# Antibody substitutions against an Actinomycetota 4Fe-4S binding protein

The target is a 4Fe-4S binding protein from Actinomycetota: MSKDYAFSHDPKRCIKCYTCEIACKQWRGIDPGAFKLRRVYEVTTGSFPQVTRTFHSIACMHCPDAPCIPACSPGAISKNPADGIVRVDASKCNGCRECLEACPFSVPAFDSDGIMHLCDLCADRLAYGKQPICVEACPTHALRWRLSEKGCG

The starting antibody Fv, with heavy (HC) and light (LC) chains each numbered sequentially: VH: EVKLVESGGGLVQPGGSLRLSCATSGFPFQLDKMAWVRQPPGKALEWLAFIWNIPRDYTTDYSASVKGRFTISRDNSQSILYLQMNTLRAEDSATYYCARSEYGEDGYQYWGQGTLVTVSA VL: QVLMTQTPLSLPVSLGDQASISCRSSQSLQYSEGFALLEWYLQKPGQSPKLLIYKASNRASGVPDRFSGSGSGTDFTLKISRVEAEDLGVYYCFQHHRGRRTFGGGTKLEIK

Predicted structure:
Amino acid sequence: MSKDYAFSHDPKRCIKCYTCEIACKQWRGIDPGAFKLRRVYEVTTGSFPQVTRTFHSIACMHCPDAPCIPACSPGAISKNPADGIVRVDASKCNGCRECLEACPFSVPAFDSDGIMHLCDLCADRLAYGKQPICVEACPTHALRWRLSEKGCG
Amino acid sequence: EVKLVESGGGLVQPGGSLRLSCATSGFPFQLDKMAWVRQPPGKALEWLAFIWNIPRDYTTDYSASVKGRFTISRDNSQSILYLQMNTLRAEDSATYYCARSEYGEDGYQYWGQGTLVTVSA
Amino acid sequence: QVLMTQTPLSLPVSLGDQASISCRSSQSLQYSEGFALLEWYLQKPGQSPKLLIYKASNRASGVPDRFSGSGSGTDFTLKISRVEAEDLGVYYCFQHHRGRRTFGGGTKLEIK
Repeated sequence: MSKDYAFSHDPKRCIKCYTCEIACKQWRGIDPGAFKLRRVYEVTTGSFPQVTRTFHSIACMHCPDAPCIPACSPGAISKNPADGIVRVDASKCNGCRECLEACPFSVPAFDSDGIMHLCDLCADRLAYGKQPICVEACPTHALRWRLSEKGCG
Repeated sequence: EVKLVESGGGLVQPGGSLRLSCATSGFPFQLDKMAWVRQPPGKALEWLAFIWNIPRDYTTDYSASVKGRFTISRDNSQSILYLQMNTLRAEDSATYYCARSEYGEDGYQYWGQGTLVTVSA
Repeated sequence: QVLMTQTPLSLPVSLGDQASISCRSSQSLQYSEGFALLEWYLQKPGQSPKLLIYKASNRASGVPDRFSGSGSGTDFTLKISRVEAEDLGVYYCFQHHRGRRTFGGGTKLEIK
């Protein structure tokens, strides 16, 4: 799986602390509950006594060929070519959920009004030279990030 | 190694019930989307049922041909996909495949070898 | 319900020939900016289906570059530039546009 994604997560380094999930909610002002932009999943493989549990921190990957964009008929989803960030214009979203079918990671999240939201790579933090809050909060560096080439720079 | 192995096929009378199993191994099952697809002898593939992964809370979809009679489910602790088939009819006679869409990918990359169901008086 | 019609039903070829298989949908599968959730599968005799193409034109891992997919809207095509013996079997298109899921009726590629 050799793709040019904005995030990578190493399950072997993850200590299942959920700090990335919580930090994202706190930075974006998201109340406790099911609505999340970044979610940690516990995944079990094998059978007793050879059971392995791994943890996977997942949010929008800001894909180079983001399938959610053409799937959105109202045109609410776009990718800025200058920074590679996939963004949602909530005022254009009609709640049809087509983006969810198209996303190979199933990351589109819907608020209580049925409006879709995605991680925005903490663009406000990037503007001040800081990294995404989830990456900064990860104590073992299991969660890493990158940005596509910035303009002519 | 990724493996999908269907079982539970056999001969059943019209109106009967059968539960198919798809034992999976080699990958984190809970992140995968799964489907059942059937093929009557000498006929085309027909999609039947779909079950989402853990990010979508394992919600399900069905084709009109089986909705209300068949139920797709998964046992995530044992990594087994099921198809409960009720009120079976002669036209349900087919080879039944389980299929897996790998997390982060499109399409069904992995298929079992199939299990034969024959509905006959 | 979206109907998928494949033509031809049977395509006899000689090894080394180019082959072209058509899939037409009863409704547009076109998203606004140009891709369709349309896949192509090959089922060789006695085997399970194998994914060849996804999103109308992207080759799956391990699929030779002699396979190419194209099309938009209601009309989709799978081309094989030089047919080899391992390519023989039945080809199916599959759509899952807007959560609706339908296989085409199949096209059998066989030696003439």

All structures and binding effects here are predictions from modelled interfaces, not measurements.

## Trial 1: LC phenylalanine 35 to leucine

Q: What happens when this CDR-L1 ring becomes a branched chain?

A: Predicted binding is stronger, and the variant becomes the running best. Like the phenylalanine, LC Leu35 rests against target Pro67 and Pro70. With the partners unchanged, the smaller hydrophobic side chain may simply fit these helical prolines better.

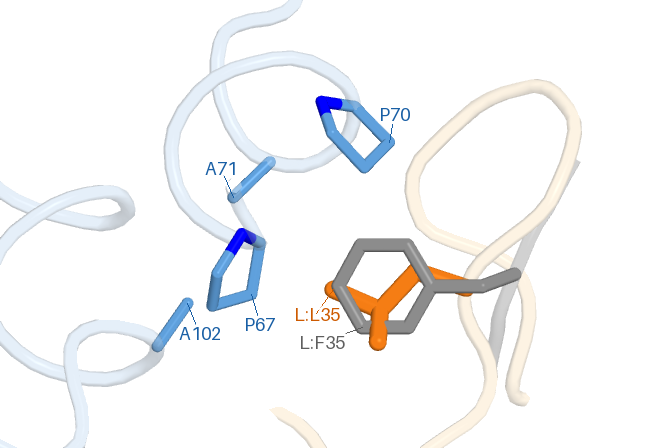
LC phenylalanine 35 to leucine beside target Pro67, Pro70, Ala71 and Ala102, with the old side chain gray, the new one orange and the target blue. Only one of the repeated predictions is pictured each time, with dashes for its possible hydrogen bonds; the text counts only contacts that most of the models share.

## Trial 2: HC isoleucine 54 to threonine, LC arginine 98 to methionine

Q: How do these CDR-H2 and CDR-L3 substitutions fare together?

A: The modelled interface deteriorates sharply, so neither is kept. LC Met98 still touches target Glu98 and hydrogen-bonds to it through its backbone, but cannot form the arginine's salt bridge. HC Thr54 stays against target Tyr41, offering less hydrophobic surface than isoleucine. Either change could be costly.

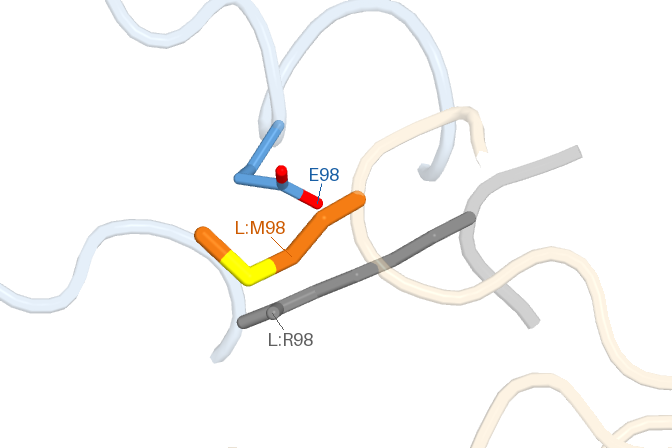
LC arginine 98 to methionine beside target Glu98.

## Trial 3: HC arginine 56 to tyrosine, HC tyrosine 103 to isoleucine

Q: What if CDR-H2 gains a tyrosine while CDR-H3 gives one up?

A: This design is less likely to bind, by the model, and is set aside. HC Tyr56 keeps the arginine's contact with target Leu100 but loses Ser106 and the salt bridge to Glu101. HC Ile103 still meets target Phe105, without the tyrosine's hydrogen bond to that backbone or its contact with Ile58. The binder also shifts position, making the cause hard to assign.

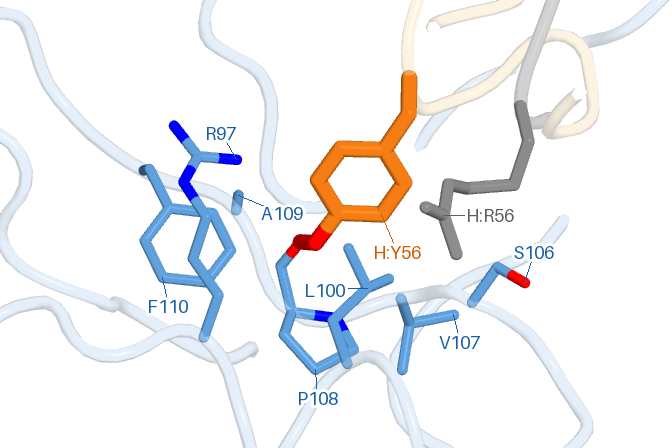
HC arginine 56 to tyrosine near target Leu100, Ser106 and Pro108.

## Trial 4: HC isoleucine 54 to threonine, LC leucine 35 to glycine

Q: What follows from shrinking a side chain on each chain?

A: Predicted binding is far weaker, and the running best stands. The model finds no reliable placement for the antibody, so new contacts cannot be described. Glycine removes the side chain that covered target Pro67 and Pro70, while threonine makes the partner of target Tyr41 more polar. Both may contribute.

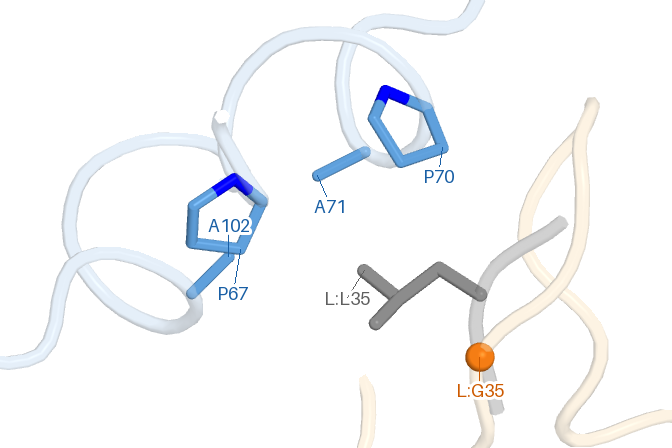
LC leucine 35 to glycine, shown with target Pro67 and Pro70.

## Trial 5: HC arginine 56 to glutamine, LC arginine 100 to glutamine

Q: What does exchanging these arginines for neutral amides do?

A: The modelled interface improves, and both substitutions join the running best. HC Gln56 gives up the salt bridge to target Glu101, stays against Leu100 and hydrogen-bonds to the backbone of Ser106 and Pro108. Nearby, HC Asn53 gains a hydrogen bond to target Ser106, and HC Asp57 a salt bridge to target Arg39. LC position 100, in CDR-L3, has no consistent target contact before or after. The CDR-H2 bonds are the likelier explanation, though neither substitution is tested alone.

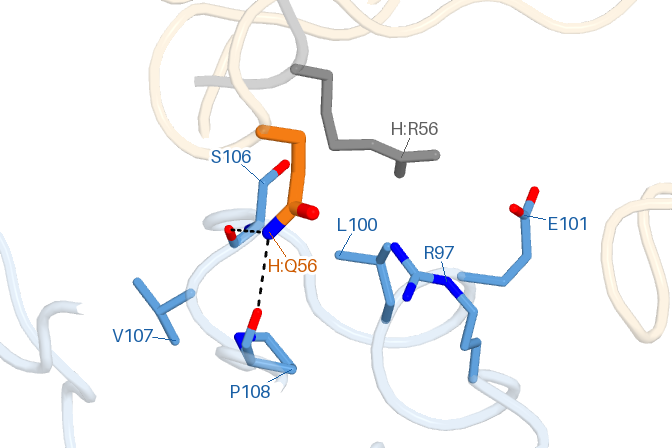
HC arginine 56 to glutamine among target Leu100, Glu101, Ser106 and Pro108.

## Trial 6: HC proline 55 to isoleucine

Q: Does replacing the CDR-H2 proline matter?

A: Predicted binding is essentially unchanged, so the running best stays. HC Ile55 keeps the contact with target Ser106, loses Tyr41 and adds a hydrogen bond from its backbone to Arg39. The gain and loss may cancel.

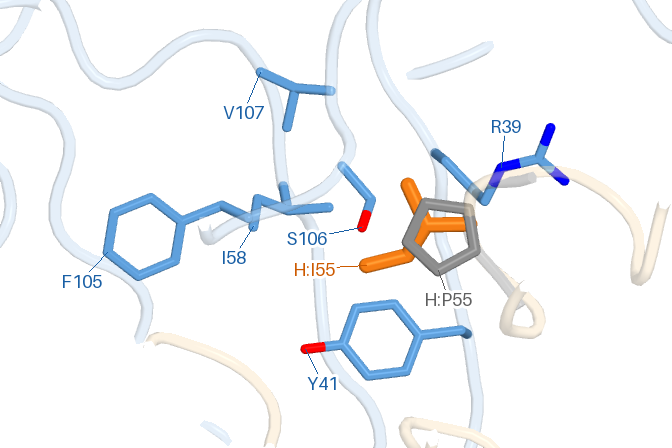
HC proline 55 to isoleucine beside target Arg39, Tyr41 and Ser106.

## Trial 7: HC proline 55 to isoleucine, LC tyrosine 31 to glutamine

Q: And if that isoleucine comes with a CDR-L1 glutamine?

A: By the model, the pair is more likely to bind, and both are carried forward. HC Ile55 again hydrogen-bonds to target Arg39, now lying against it as well as Tyr41 and Ser106. LC Gln31 leaves the tyrosine's partners, target Pro70, Ala71 and Glu98, for Ser73. The backbone hydrogen bond to target Pro70 passes from LC Ser32 to LC Leu35, suggesting that the loop resettles. Since isoleucine alone makes little difference, the gain probably comes from the glutamine or the combination.

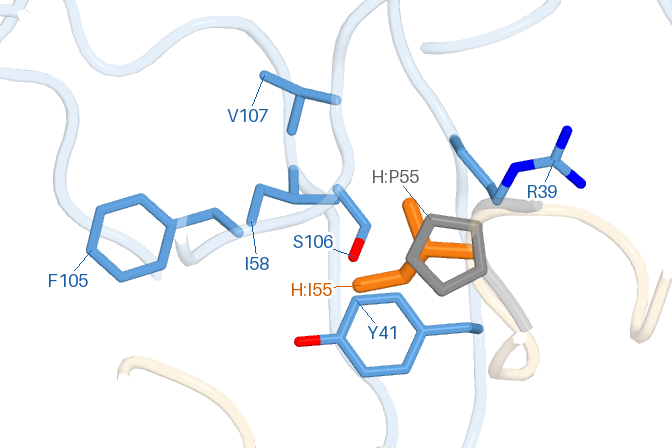
HC proline 55 to isoleucine with target Arg39, Tyr41, Ile58 and Ser106.

## Trial 8: LC leucine 35 to tyrosine

Q: How does a ring bearing a hydroxyl do here?

A: Predicted binding weakens, and leucine stays. LC Tyr35 touches target Pro70 and Ala71 but loses Pro67 and the backbone hydrogen bond to Pro70. A new hydrogen bond from LC Arg98 to target Ser73 does not make up the difference. As in the first trial, this patch seems to suit leucine better than a ring.

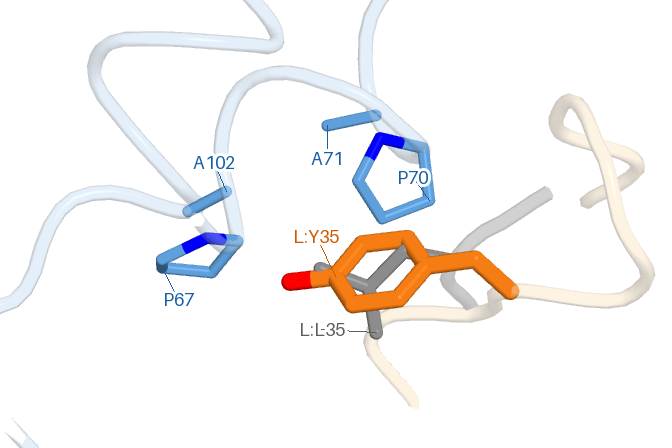
LC leucine 35 to tyrosine beside target Pro67, Pro70 and Ala71.

## Trial 9: HC proline 28 to glutamine, LC glycine 34 to arginine

Q: What do longer side chains do at these CDR-H1 and CDR-L1 positions?

A: The modelled interface holds about level, and neither is adopted. HC Pro28 only grazes target Val43 and Thr45, whereas glutamine settles against Val43. LC Arg34 likewise firms up a faint contact with target Pro70, but LC Gln31 loses target Ser73. Extra contact at these margins appears to bring no net benefit.

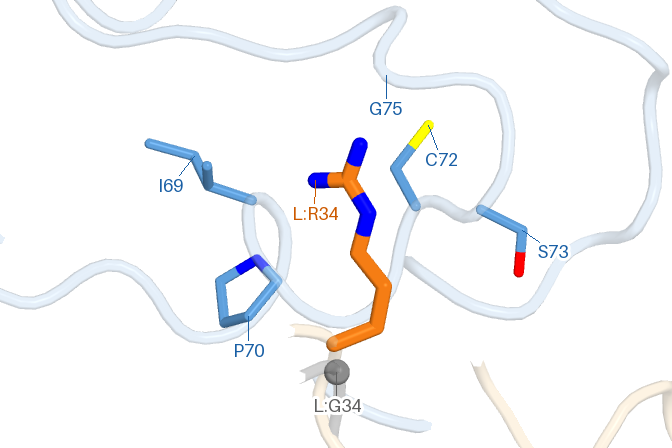
LC glycine 34 to arginine near target Pro70 and Ser73.

## Trial 10: LC leucine 35 to tyrosine, LC histidine 96 to asparagine

Q: How does this tyrosine fare alongside a CDR-L3 asparagine?

A: The model makes this variant less likely to bind, and it is dropped. LC Tyr35 again loses target Pro67 and the backbone bond to Pro70. LC Asn96 preserves the histidine's hydrogen bond to target Glu101 and lies against it, but LC His97 loses its bond to target Glu98. Tyrosine alone is already unfavorable, so the asparagine's own effect is unclear.

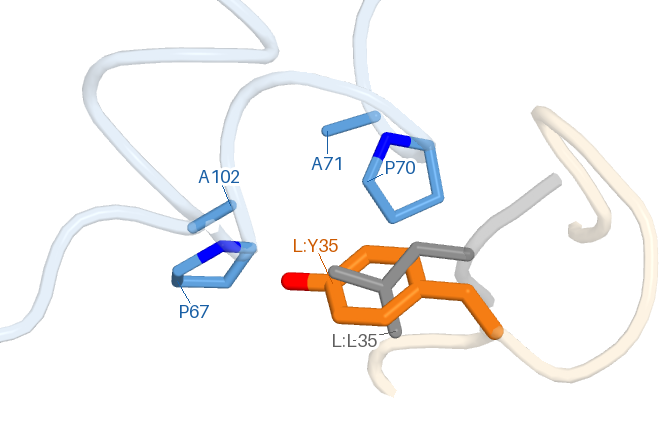
LC leucine 35 to tyrosine with target Pro67, Pro70, Ala71 and Ala102.

## Trial 11: HC isoleucine 54 to arginine, HC glycine 104 to asparagine

Q: What comes of a positive charge in CDR-H2 and an amide in CDR-H3?

A: The modelled interface deteriorates, leaving the running best in place. HC Arg54 loses the isoleucine's contact with target Tyr41 and sits near target Arg39, where like charges would repel. HC Asn104 retains the glycine's backbone hydrogen bond to target Pro104. The arginine therefore looks the likelier cause, although it is not isolated.

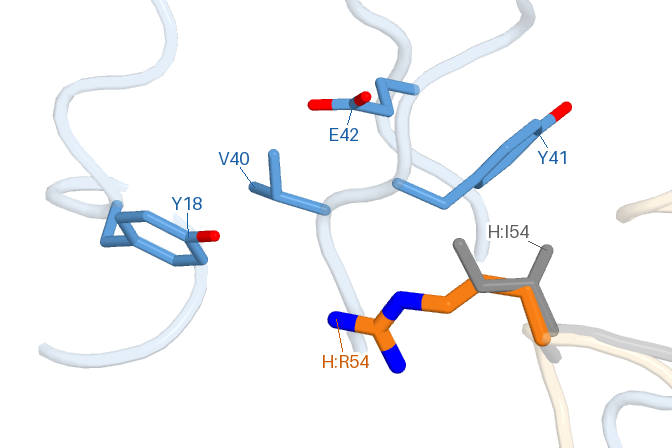
HC isoleucine 54 to arginine near target Tyr41 and Glu42.

## Trial 12: LC glycine 34 to threonine, LC arginine 98 to serine

Q: What is the effect of these small hydroxyl side chains?

A: Predicted binding is weaker, and both are discarded. LC Ser98 touches and hydrogen-bonds to target Glu98, but lacks the arginine's salt bridge and its contact with target Cys96. LC Thr34, like glycine, only brushes target Pro70. Losing the charge pair is a plausible cause, consistent with the methionine trial.

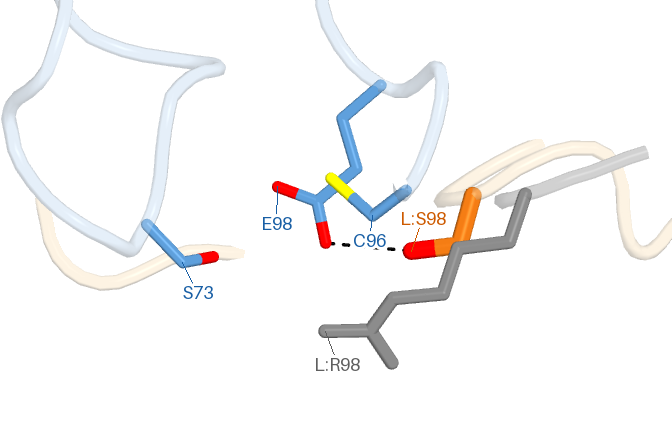
LC arginine 98 to serine beside target Cys96 and Glu98.

## Trial 13: HC isoleucine 54 to valine, HC isoleucine 55 to valine

Q: What if both CDR-H2 isoleucines are shortened by a carbon?

A: The model sees about the same likelihood of binding, and the isoleucines remain. HC Val54 still rests on target Tyr41. HC Val55 keeps the backbone bond to target Arg39 and the contact with Ser106, while trading packing against Arg39 and Tyr41 for Ile58 and Val107. Branched hydrophobic character may matter more here than exact length.

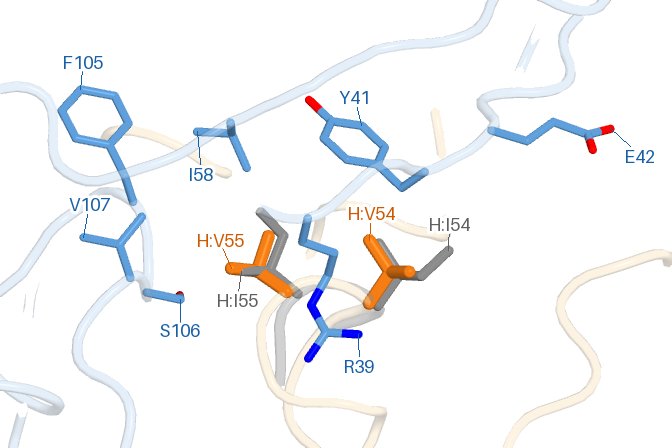
HC isoleucines 54 and 55 to valine among target Arg39, Tyr41, Ile58, Ser106 and Val107.

## Trial 14: HC glutamine 30 to histidine, LC leucine 35 to valine

Q: How does a CDR-H1 histidine combine with a CDR-L1 valine?

A: Predicted binding is much weaker, and neither is retained. LC Val35 has no lasting target contact, perhaps being too short to reach Pro67, Pro70 and Ala71; LC Glu33 and Gly34 take over backbone bonding to target Pro70. HC His30 only skims target Glu42, Val43 and Thr44, where glutamine rests on Thr44. Both ends of the interface loosen, so the cost may be shared.

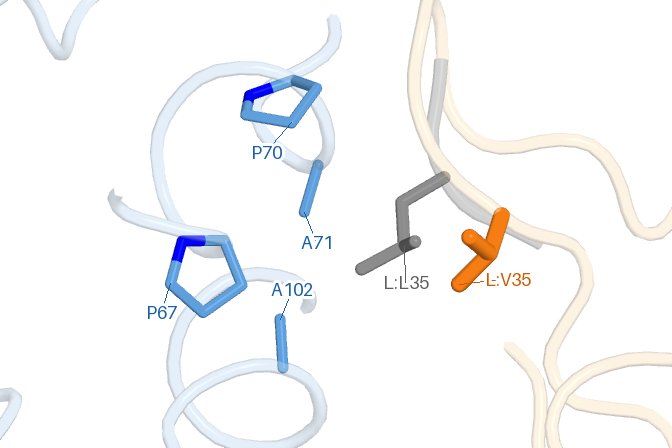
LC leucine 35 to valine beside target Pro67, Pro70 and Ala71.

## The resulting design

The overall best comes from trial 7. It carries HC Ile55 and Gln56 with LC Gln31, Leu35 and Gln100. Its interface is confidently modelled, and its predicted binding is far stronger than the starting design's.

Its sequence is: VH: EVKLVESGGGLVQPGGSLRLSCATSGFPFQLDKMAWVRQPPGKALEWLAFIWNIIQDYTTDYSASVKGRFTISRDNSQSILYLQMNTLRAEDSATYYCARSEYGEDGYQYWGQGTLVTVSA VL: QVLMTQTPLSLPVSLGDQASISCRSSQSLQQSEGLALLEWYLQKPGQSPKLLIYKASNRASGVPDRFSGSGSGTDFTLKISRVEAEDLGVYYCFQHHRGQRTFGGGTKLEIK

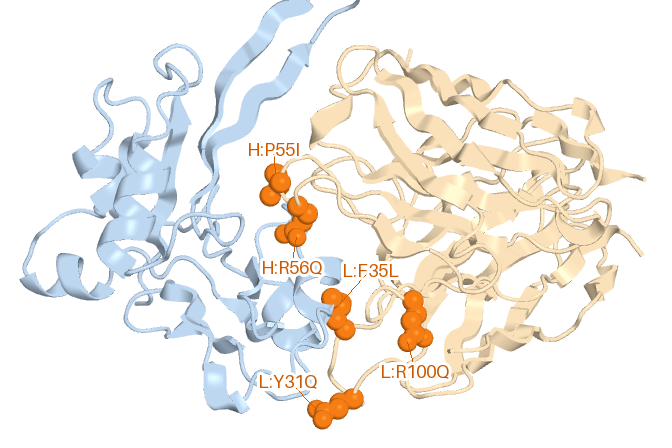
The whole final complex, with the target pale blue, the binder pale orange and side chains that differ from the start as orange spheres.

## What this target wants from a binder

On target Pro67, Pro70 and Ala71, the predictions favor leucine at LC 35. It outperforms phenylalanine and tyrosine in single substitutions, and paired substitutions that include glycine or valine fare very poorly. Nearby, glutamine at LC 31 is favored in the company of HC Ile55.

At target Glu98 and Glu101, the predictions favor keeping LC Arg98 and Arg101 as salt-bridge partners, supported by hydrogen bonds from LC His96 and His97.

Around target Arg39 and Tyr41, they favor branched hydrophobic residues at HC 54 and 55, with HC Asp57 supplying a negative charge. Along the target loop from Pro104 to Pro108, the preferred design makes hydrogen bonds through HC Asn53, Gln56, Tyr103 and the Gly104 backbone.

On evidence from paired substitutions, the predictions argue against threonine or arginine at HC 54 and against removing the positive charge at LC 98.